Target, a DUF167 domain protein from Talaromyces: MNEVPKLLRLKSVVHKHSKTLYTLLIRCHVTPGSRGFQGIKQIHNEQVYVHVGSEPRKGEANTAVARVLSEVLGFPKSDVIIVGKQRVKIGQVTGVDIGKLSEEEYISKVRQKLVDACFGKPQE

Starting binder, a nanobody: QVQLQESGGGLVEAGGSLRLSCLGSGLFSSLDLMGWFRQAPGKEREFVASIDLGDGSTNYADSVKGRFTISRDNAKNTVYLQMSSLKPEDTAVYYCAGKDSDGSSVWGQGTQVTVSS

The two are predicted to dock like this:
Amino acid sequence: MNEVPKLLRLKSVVHKHSKTLYTLLIRCHVTPGSRGFQGIKQIHNEQVYVHVGSEPRKGEANTAVARVLSEVLGFPKSDVIIVGKQRVKIGQVTGVDIGKLSEEEYISKVRQKLVDACFGKPQE
Amino acid sequence: QVQLQESGGGLVEAGGSLRLSCLGSGLFSSLDLMGWFRQAPGKEREFVASIDLGDGSTNYADSVKGRFTISRDNAKNTVYLQMSSLKPEDTAVYYCAGKDSDGSSVWGQGTQVTVSS
């Protein structure tokens, strides 16, 4: 594959009742076992950097990352699946309805939510 | 630690332009990401633009795309927001924010931008 990896991708999925739904793919860099900051740290090199407090054991870190993505992006946790064994993982959100937006417009809105989550709330 | 100070706000006519500056003091080089947010009276703070201080990549809110440009001058420890084609709905207090490498966030005090019709 000669394409540059992308932070966000949409793949169309046609259901048997003619409704087009998408799977949203999110490139994640995951740091497990964090004692300090937890959540979305930054977006860099077409990856969202996520720190979680869970043990580095398989499953626990993935569950924590799925929860972070679910909360930040507003998807049901059951629709969010984390795939990969290494620190670079793919978040998959199934059943996404992008409505009347183009794929690029939808990806832009998702990127904005991720960037917003990087900064947290102001002190006080 | 890093402290941020916004400047460049003021009153401008619709259709006009304004350049905001965010000067960082202290350990500015420890920041990974910088951004601008704004808050109008009675509304929630909203994201405007961000820039990755490592690779220079930018993000913009849909409401400002094509009108606002975020940029940086690392030699001056400064991030800029060039605002063009200003509209009354751009009226807000604009805040500069930074994300430190340790994951903590720092915010400026804000600068008022008022766009008259």

The site spans a target strand around K41 to H44, a helix around R111 to F119, and neighboring loops. At the start, binder L33, F37 and A97 gather around target F119. Both chains are numbered sequentially, with no antibody scheme.

All structures and verdicts here come from prediction, not measurement. Each variant is made from the template, the best design so far, and its mutations are dropped unless it becomes the new template.

Q: In CDR3, K99 touches target F37, K41 and C118, hydrogen-bonding to the C118 backbone, while binder G103 only grazes the site. How is binding affected by K99R/G103H?

A: Very positively, as modelled, and this becomes the template. The pose shifts. R99 hydrogen-bonds to the backbone of target K41 and C118 and rests on F119. H103 lies against target F37 and K41 and bonds to the backbone of I40, A117 and C118. Together, these anchors probably outweigh placing arginine near the positive target K41.

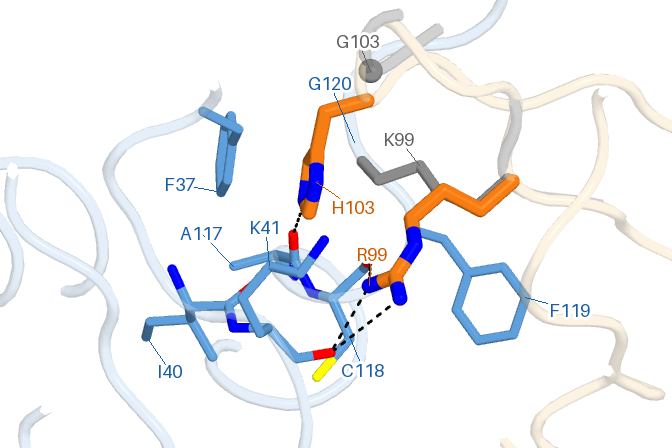
K99R/G103H near target F37, K41, C118 and F119, with the old binder laid onto the new pose, old side chains gray, new ones orange and target residues blue. In every panel, a dashed line is a polar contact in that particular model; only those that persist from model to model count as bonds in the text.

Q: CDR1's L33 rests on target F119, which binder G35 just brushes. How would you describe the impact of L33E/G35R on binding?

A: Strongly negative, the prediction says. No reliable pose emerges. Two charged side chains presumably suit the surroundings of an aromatic ring poorly.

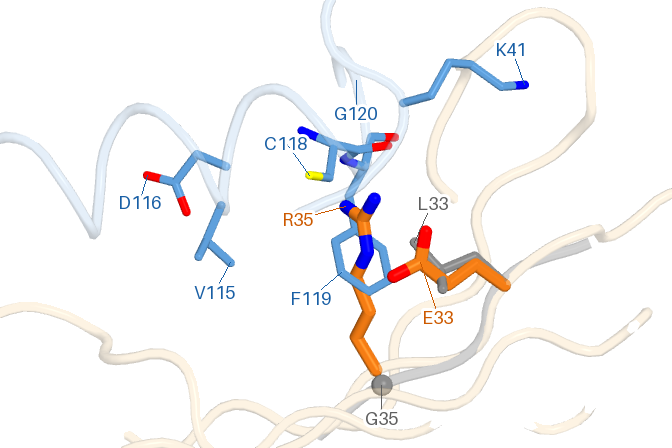
L33E/G35R laid onto the earlier pose, near target V115, C118 and F119.

Q: R99 bonds to the backbone of target K41 and C118. Binder S105 pairs backbones with target F119, K121 and Q123 and bonds to the G120 backbone. Does R99P/S105A reduce the binder's hold?

A: Yes, the predicted hold is greatly reduced, and the binder cannot be placed with confidence. Both side chains lose their hydrogen-bonding groups, and proline may also distort CDR3.

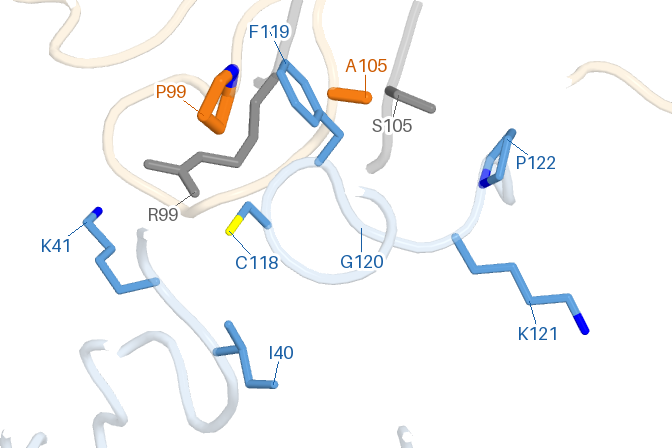
R99P/S105A with target K41, C118, F119 and G120.

Q: S104 hydrogen-bonds to target Q123, and binder S105 follows the target backbone from F119. Does the S104G/S105R variant bind less or more avidly than the template?

A: Far less avidly, by prediction. R105 lies against target F119 and G120 without the backbone pairing, and binder G104 has no stable contact. Binder D100 and H103 lose hydrogen bonds too, suggesting that the loop no longer seats properly.

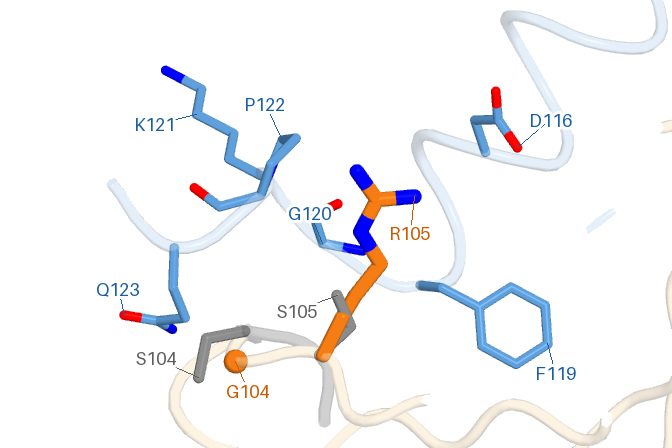
S104G/S105R with target F119 through Q123.

Q: H103 touches target F37 and K41 and bonds to nearby backbone, while binder S104 bonds to target Q123. How is binding affected by H103E/S104W?

A: Very negatively in the model, which finds no convincing pose. Glutamate cannot donate hydrogen bonds to backbone carbonyls as histidine can, though tryptophan's bulk could also be responsible.

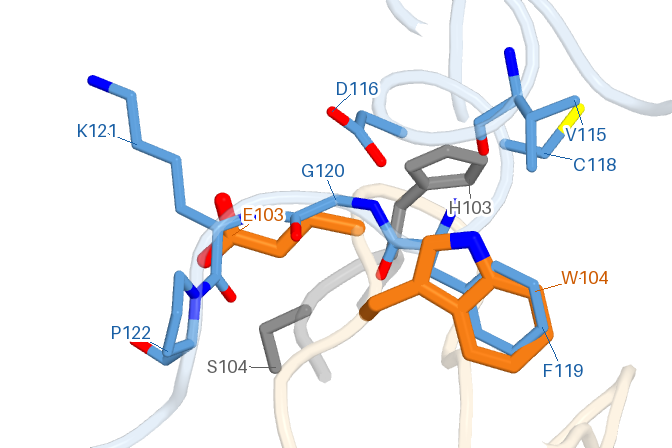
H103E/S104W laid onto the earlier pose, near target C118 through P122.

Q: With H103 bonded to the backbone of target I40, A117 and C118, and binder S104 to target Q123, what is the impact of H103Q/S104L?

A: The computed impact is strongly negative. Neither new residue keeps a steady contact, and binder F37 leaves target V115. Glutamine may not reproduce the fit of histidine's ring, and leucine cannot replace serine's hydrogen bond.

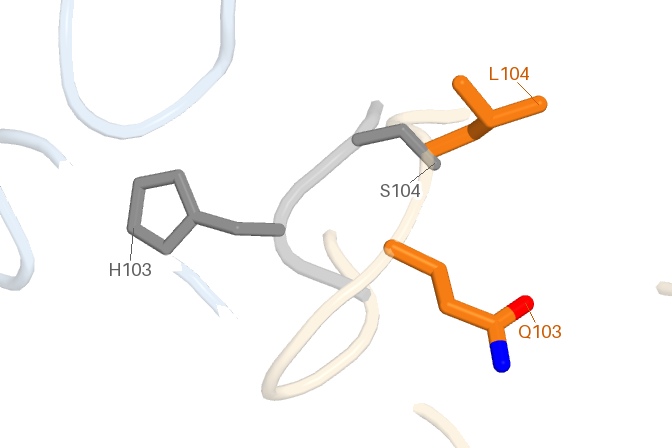
H103Q/S104L, with the old binder laid onto the new pose and no target residue close enough to draw.

Q: CDR3's G98 grazes target F119, while binder S105 sits against the target backbone there. Does G98I/S105D weaken the hold?

A: Yes, it is expected to be much weaker, and no dependable pose is found. Isoleucine may crowd the base of the loop, and aspartate would bring negative charge near backbone carbonyls.

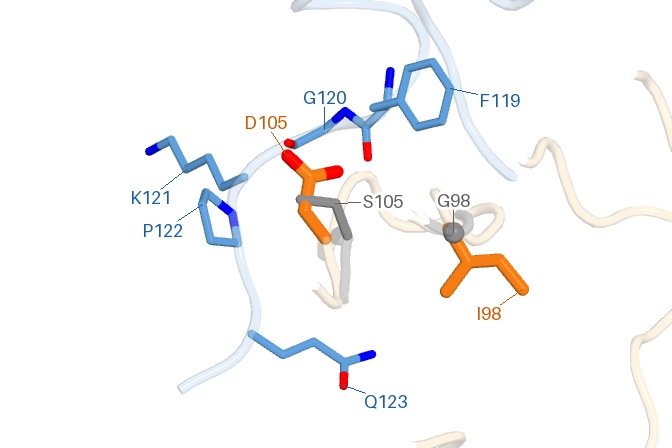
G98I/S105D laid onto the earlier pose, beside target F119 through Q123.

Q: CDR2's S50 scarcely reaches target F119, and CDR3's D102 scarcely reaches target Q123. Would S50R/D102F bind less or more avidly than the template?

A: Much less avidly, as computed, with no trustworthy pose. Arginine may be too large for the space beside target F119, but its effect cannot be separated from that of D102F.

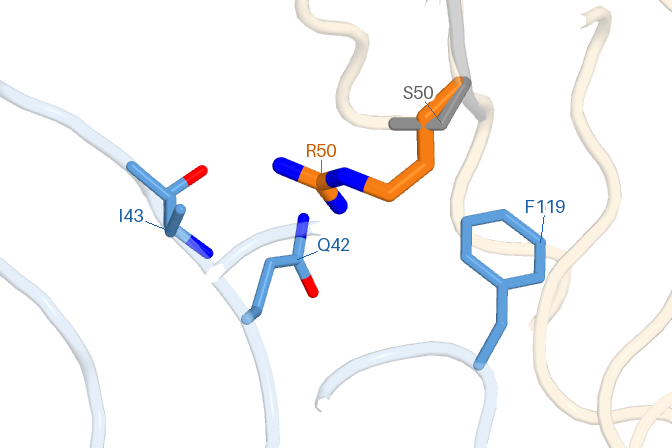
S50R laid onto the earlier pose, with target Q42, I43 and F119.

Q: L33 leans on target F119, and CDR2's N59 only brushes target I43. What does L33M/N59R do to binding?

A: It lowers predicted binding sharply. The binder's placement is uncertain, so contacts offer no explanation. Methionine may fit less snugly than leucine, or arginine may be repelled by target R111.

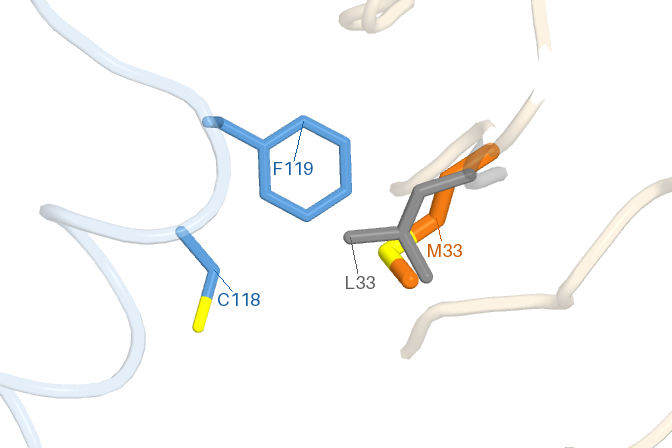
L33M beside target C118 and F119.

Q: N59 makes little contact with target I43, and binder S104 bonds to target Q123. How would you describe the impact of N59F/S104K?

A: Positive, by prediction, and both mutations join the template. F59 nestles against target I43, R111 and V115, binder K104 lies along target Q123, and binder D62 gains a salt bridge to target R111. The ring plausibly covers a hydrophobic patch that asparagine left open, although lysine may contribute.

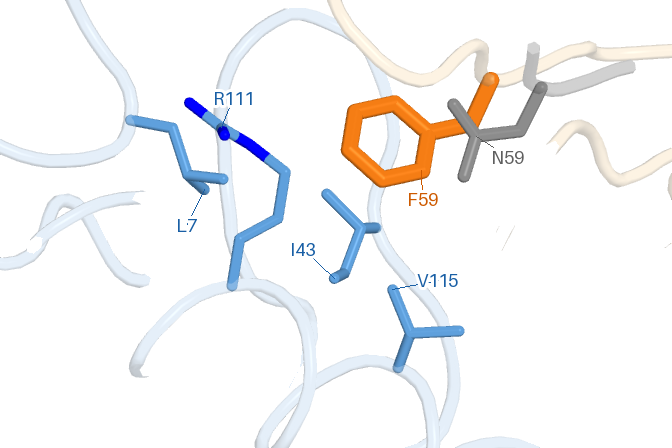
N59F among target L7, I43, R111 and V115.

Q: CDR1's D32 grazes target K41, and binder S50 now rests on target F119. Does D32V/S50T loosen the binder's hold?

A: Yes, the modelled hold is far looser. The pose changes, with V32 against target F37 and binder T50 still on target F119. Losing a negative charge near target K41 may matter, as may adding a methyl group beside F119.

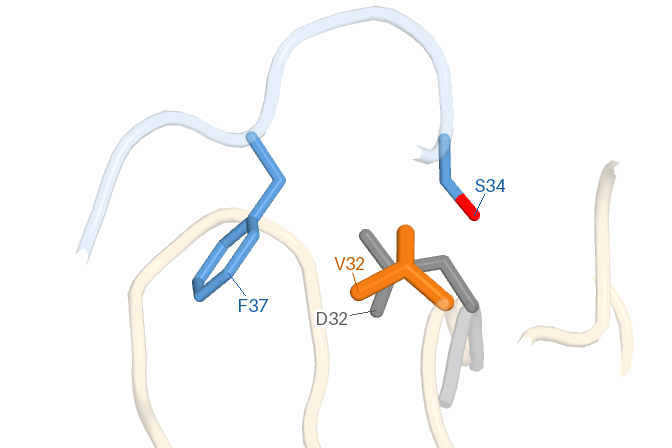
D32V near target S34 and F37, with the old binder laid onto the new pose.

Q: L33 now touches target C118 and F119, and binder K104 touches target Q123. Is the L33I/K104Y variant less or more avid than the template?

A: Less avid, the model says. I33 keeps target F119 but loses C118, and binder Y104 lies on target K121 instead of Q123. Binder R99 gains contact with target K41, apparently too little to offset the altered packing.

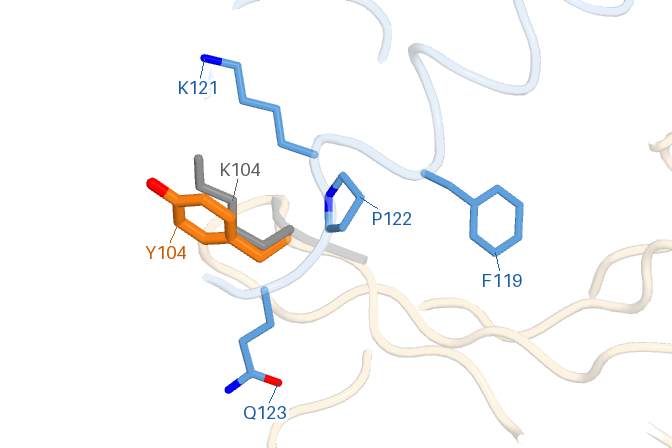
K104Y with target F119, K121, P122 and Q123.

Q: CDR1's M34 just brushes target F119, and CDR2's D52 just brushes target Q42. How is binding affected by M34A/D52N?

A: Positively, as computed, and the template takes both mutations. N52 hydrogen-bonds to target Q42, the backbone of binder T58 bonds to target H44, and binder R99 settles against target K41. An amide can both donate and accept hydrogen bonds, which may suit glutamine better. Binder A34 still hardly meets the target, so any contribution is probably indirect.

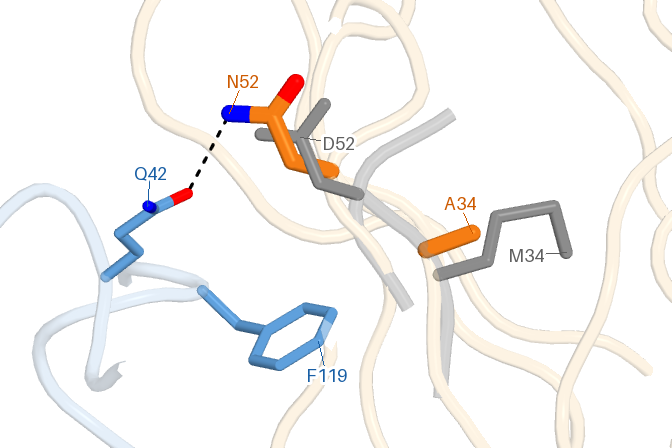
M34A/D52N with target Q42 and F119.

Q: L33 sits against target C118 and F119, and binder F59 against target I43, R111 and V115. What impact does L33Y/F59I have?

A: A strongly negative one is predicted. Y33 touches target F119 and bonds to Q42, while binder I59 keeps only target I43. Despite some new contacts elsewhere, binder F37, F47 and S57 lose interactions with target V115, Q112 and Q42, respectively. Tyrosine may crowd its neighbors while isoleucine underfills its patch.

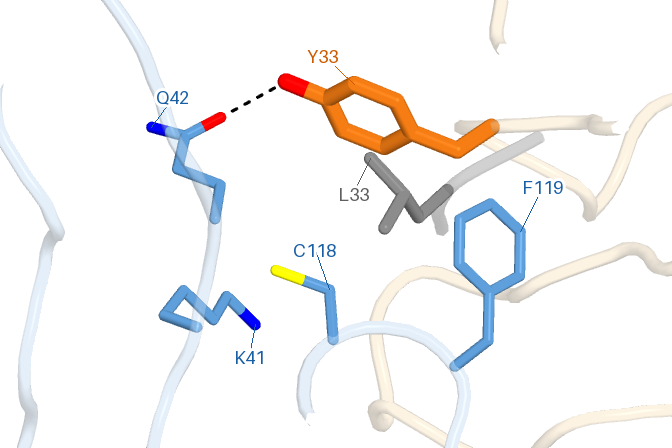
L33Y with target K41, Q42, C118 and F119.

Q: H103 touches target F37 and bonds to the backbone of A117 and C118, while binder K104 lies along target Q123. Does H103G/K104A reduce the hold?

A: Yes, the predicted hold is reduced. G103 merely grazes target F37, and binder A104 has no lasting contact. Binder S101 gains a backbone bond to target F37, but binder D100 loses target Q123, and binder S105 trades its packing and backbone pairing with target F119 for a side-chain bond. The removed side chains probably helped position the loop.

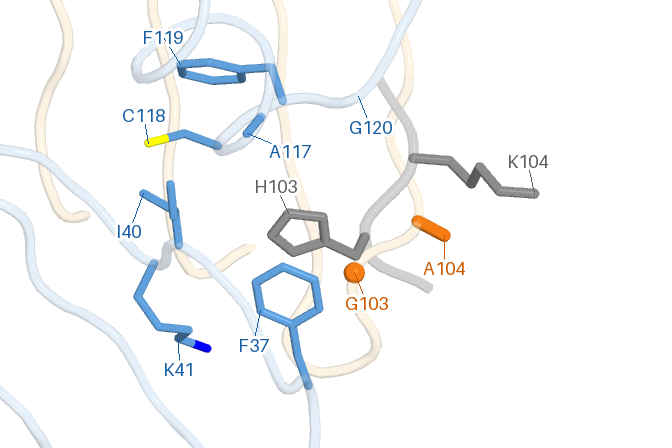
H103G/K104A near target F37, A117, C118 and F119.

The best design overall carries M34A/D52N/N59F/K99R/G103H/S104K. It has a confidently modelled interface and is predicted to bind far better than the start.

Its sequence: QVQLQESGGGLVEAGGSLRLSCLGSGLFSSLDLAGWFRQAPGKEREFVASINLGDGSTFYADSVKGRFTISRDNAKNTVYLQMSSLKPEDTAVYYCAGRDSDHKSVWGQGTQVTVSS

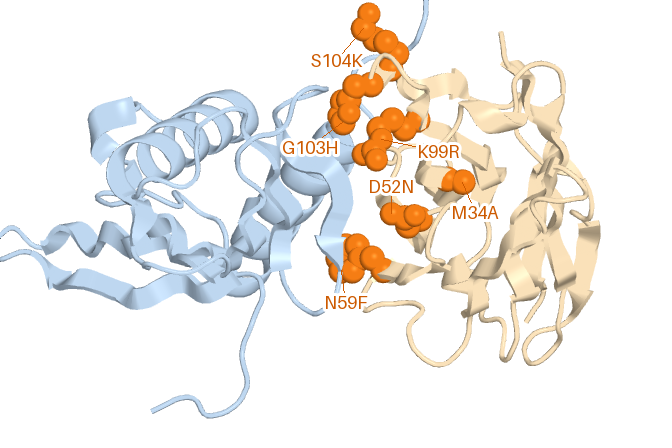
The final complex, with the target pale blue, the binder pale orange and side chains that differ from the start as orange spheres.

Q: What does this target want from a binder?

A: Mutations came in pairs, so individual roles are inferred. The predictions favor enclosing target F119 with hydrophobic binder residues L33 and F37, small S50 and A97, and the long side chain of R99. They also favor a CDR3 that hydrogen-bonds to exposed target backbone, using donors at R99 and H103 and a compact serine at 105, with lysine accepted at 104.

In CDR2, they favor an aromatic ring at 59 over target I43, R111 and V115, and a neutral amide at 52 facing target Q42. Acidic binder residues D32 and D62 complement target K41 and R111.

The predictions disfavor charge or extra bulk at the small positions around target F119. They also argue against replacing binder L33, H103 or S105, since every variant that does so fares worse.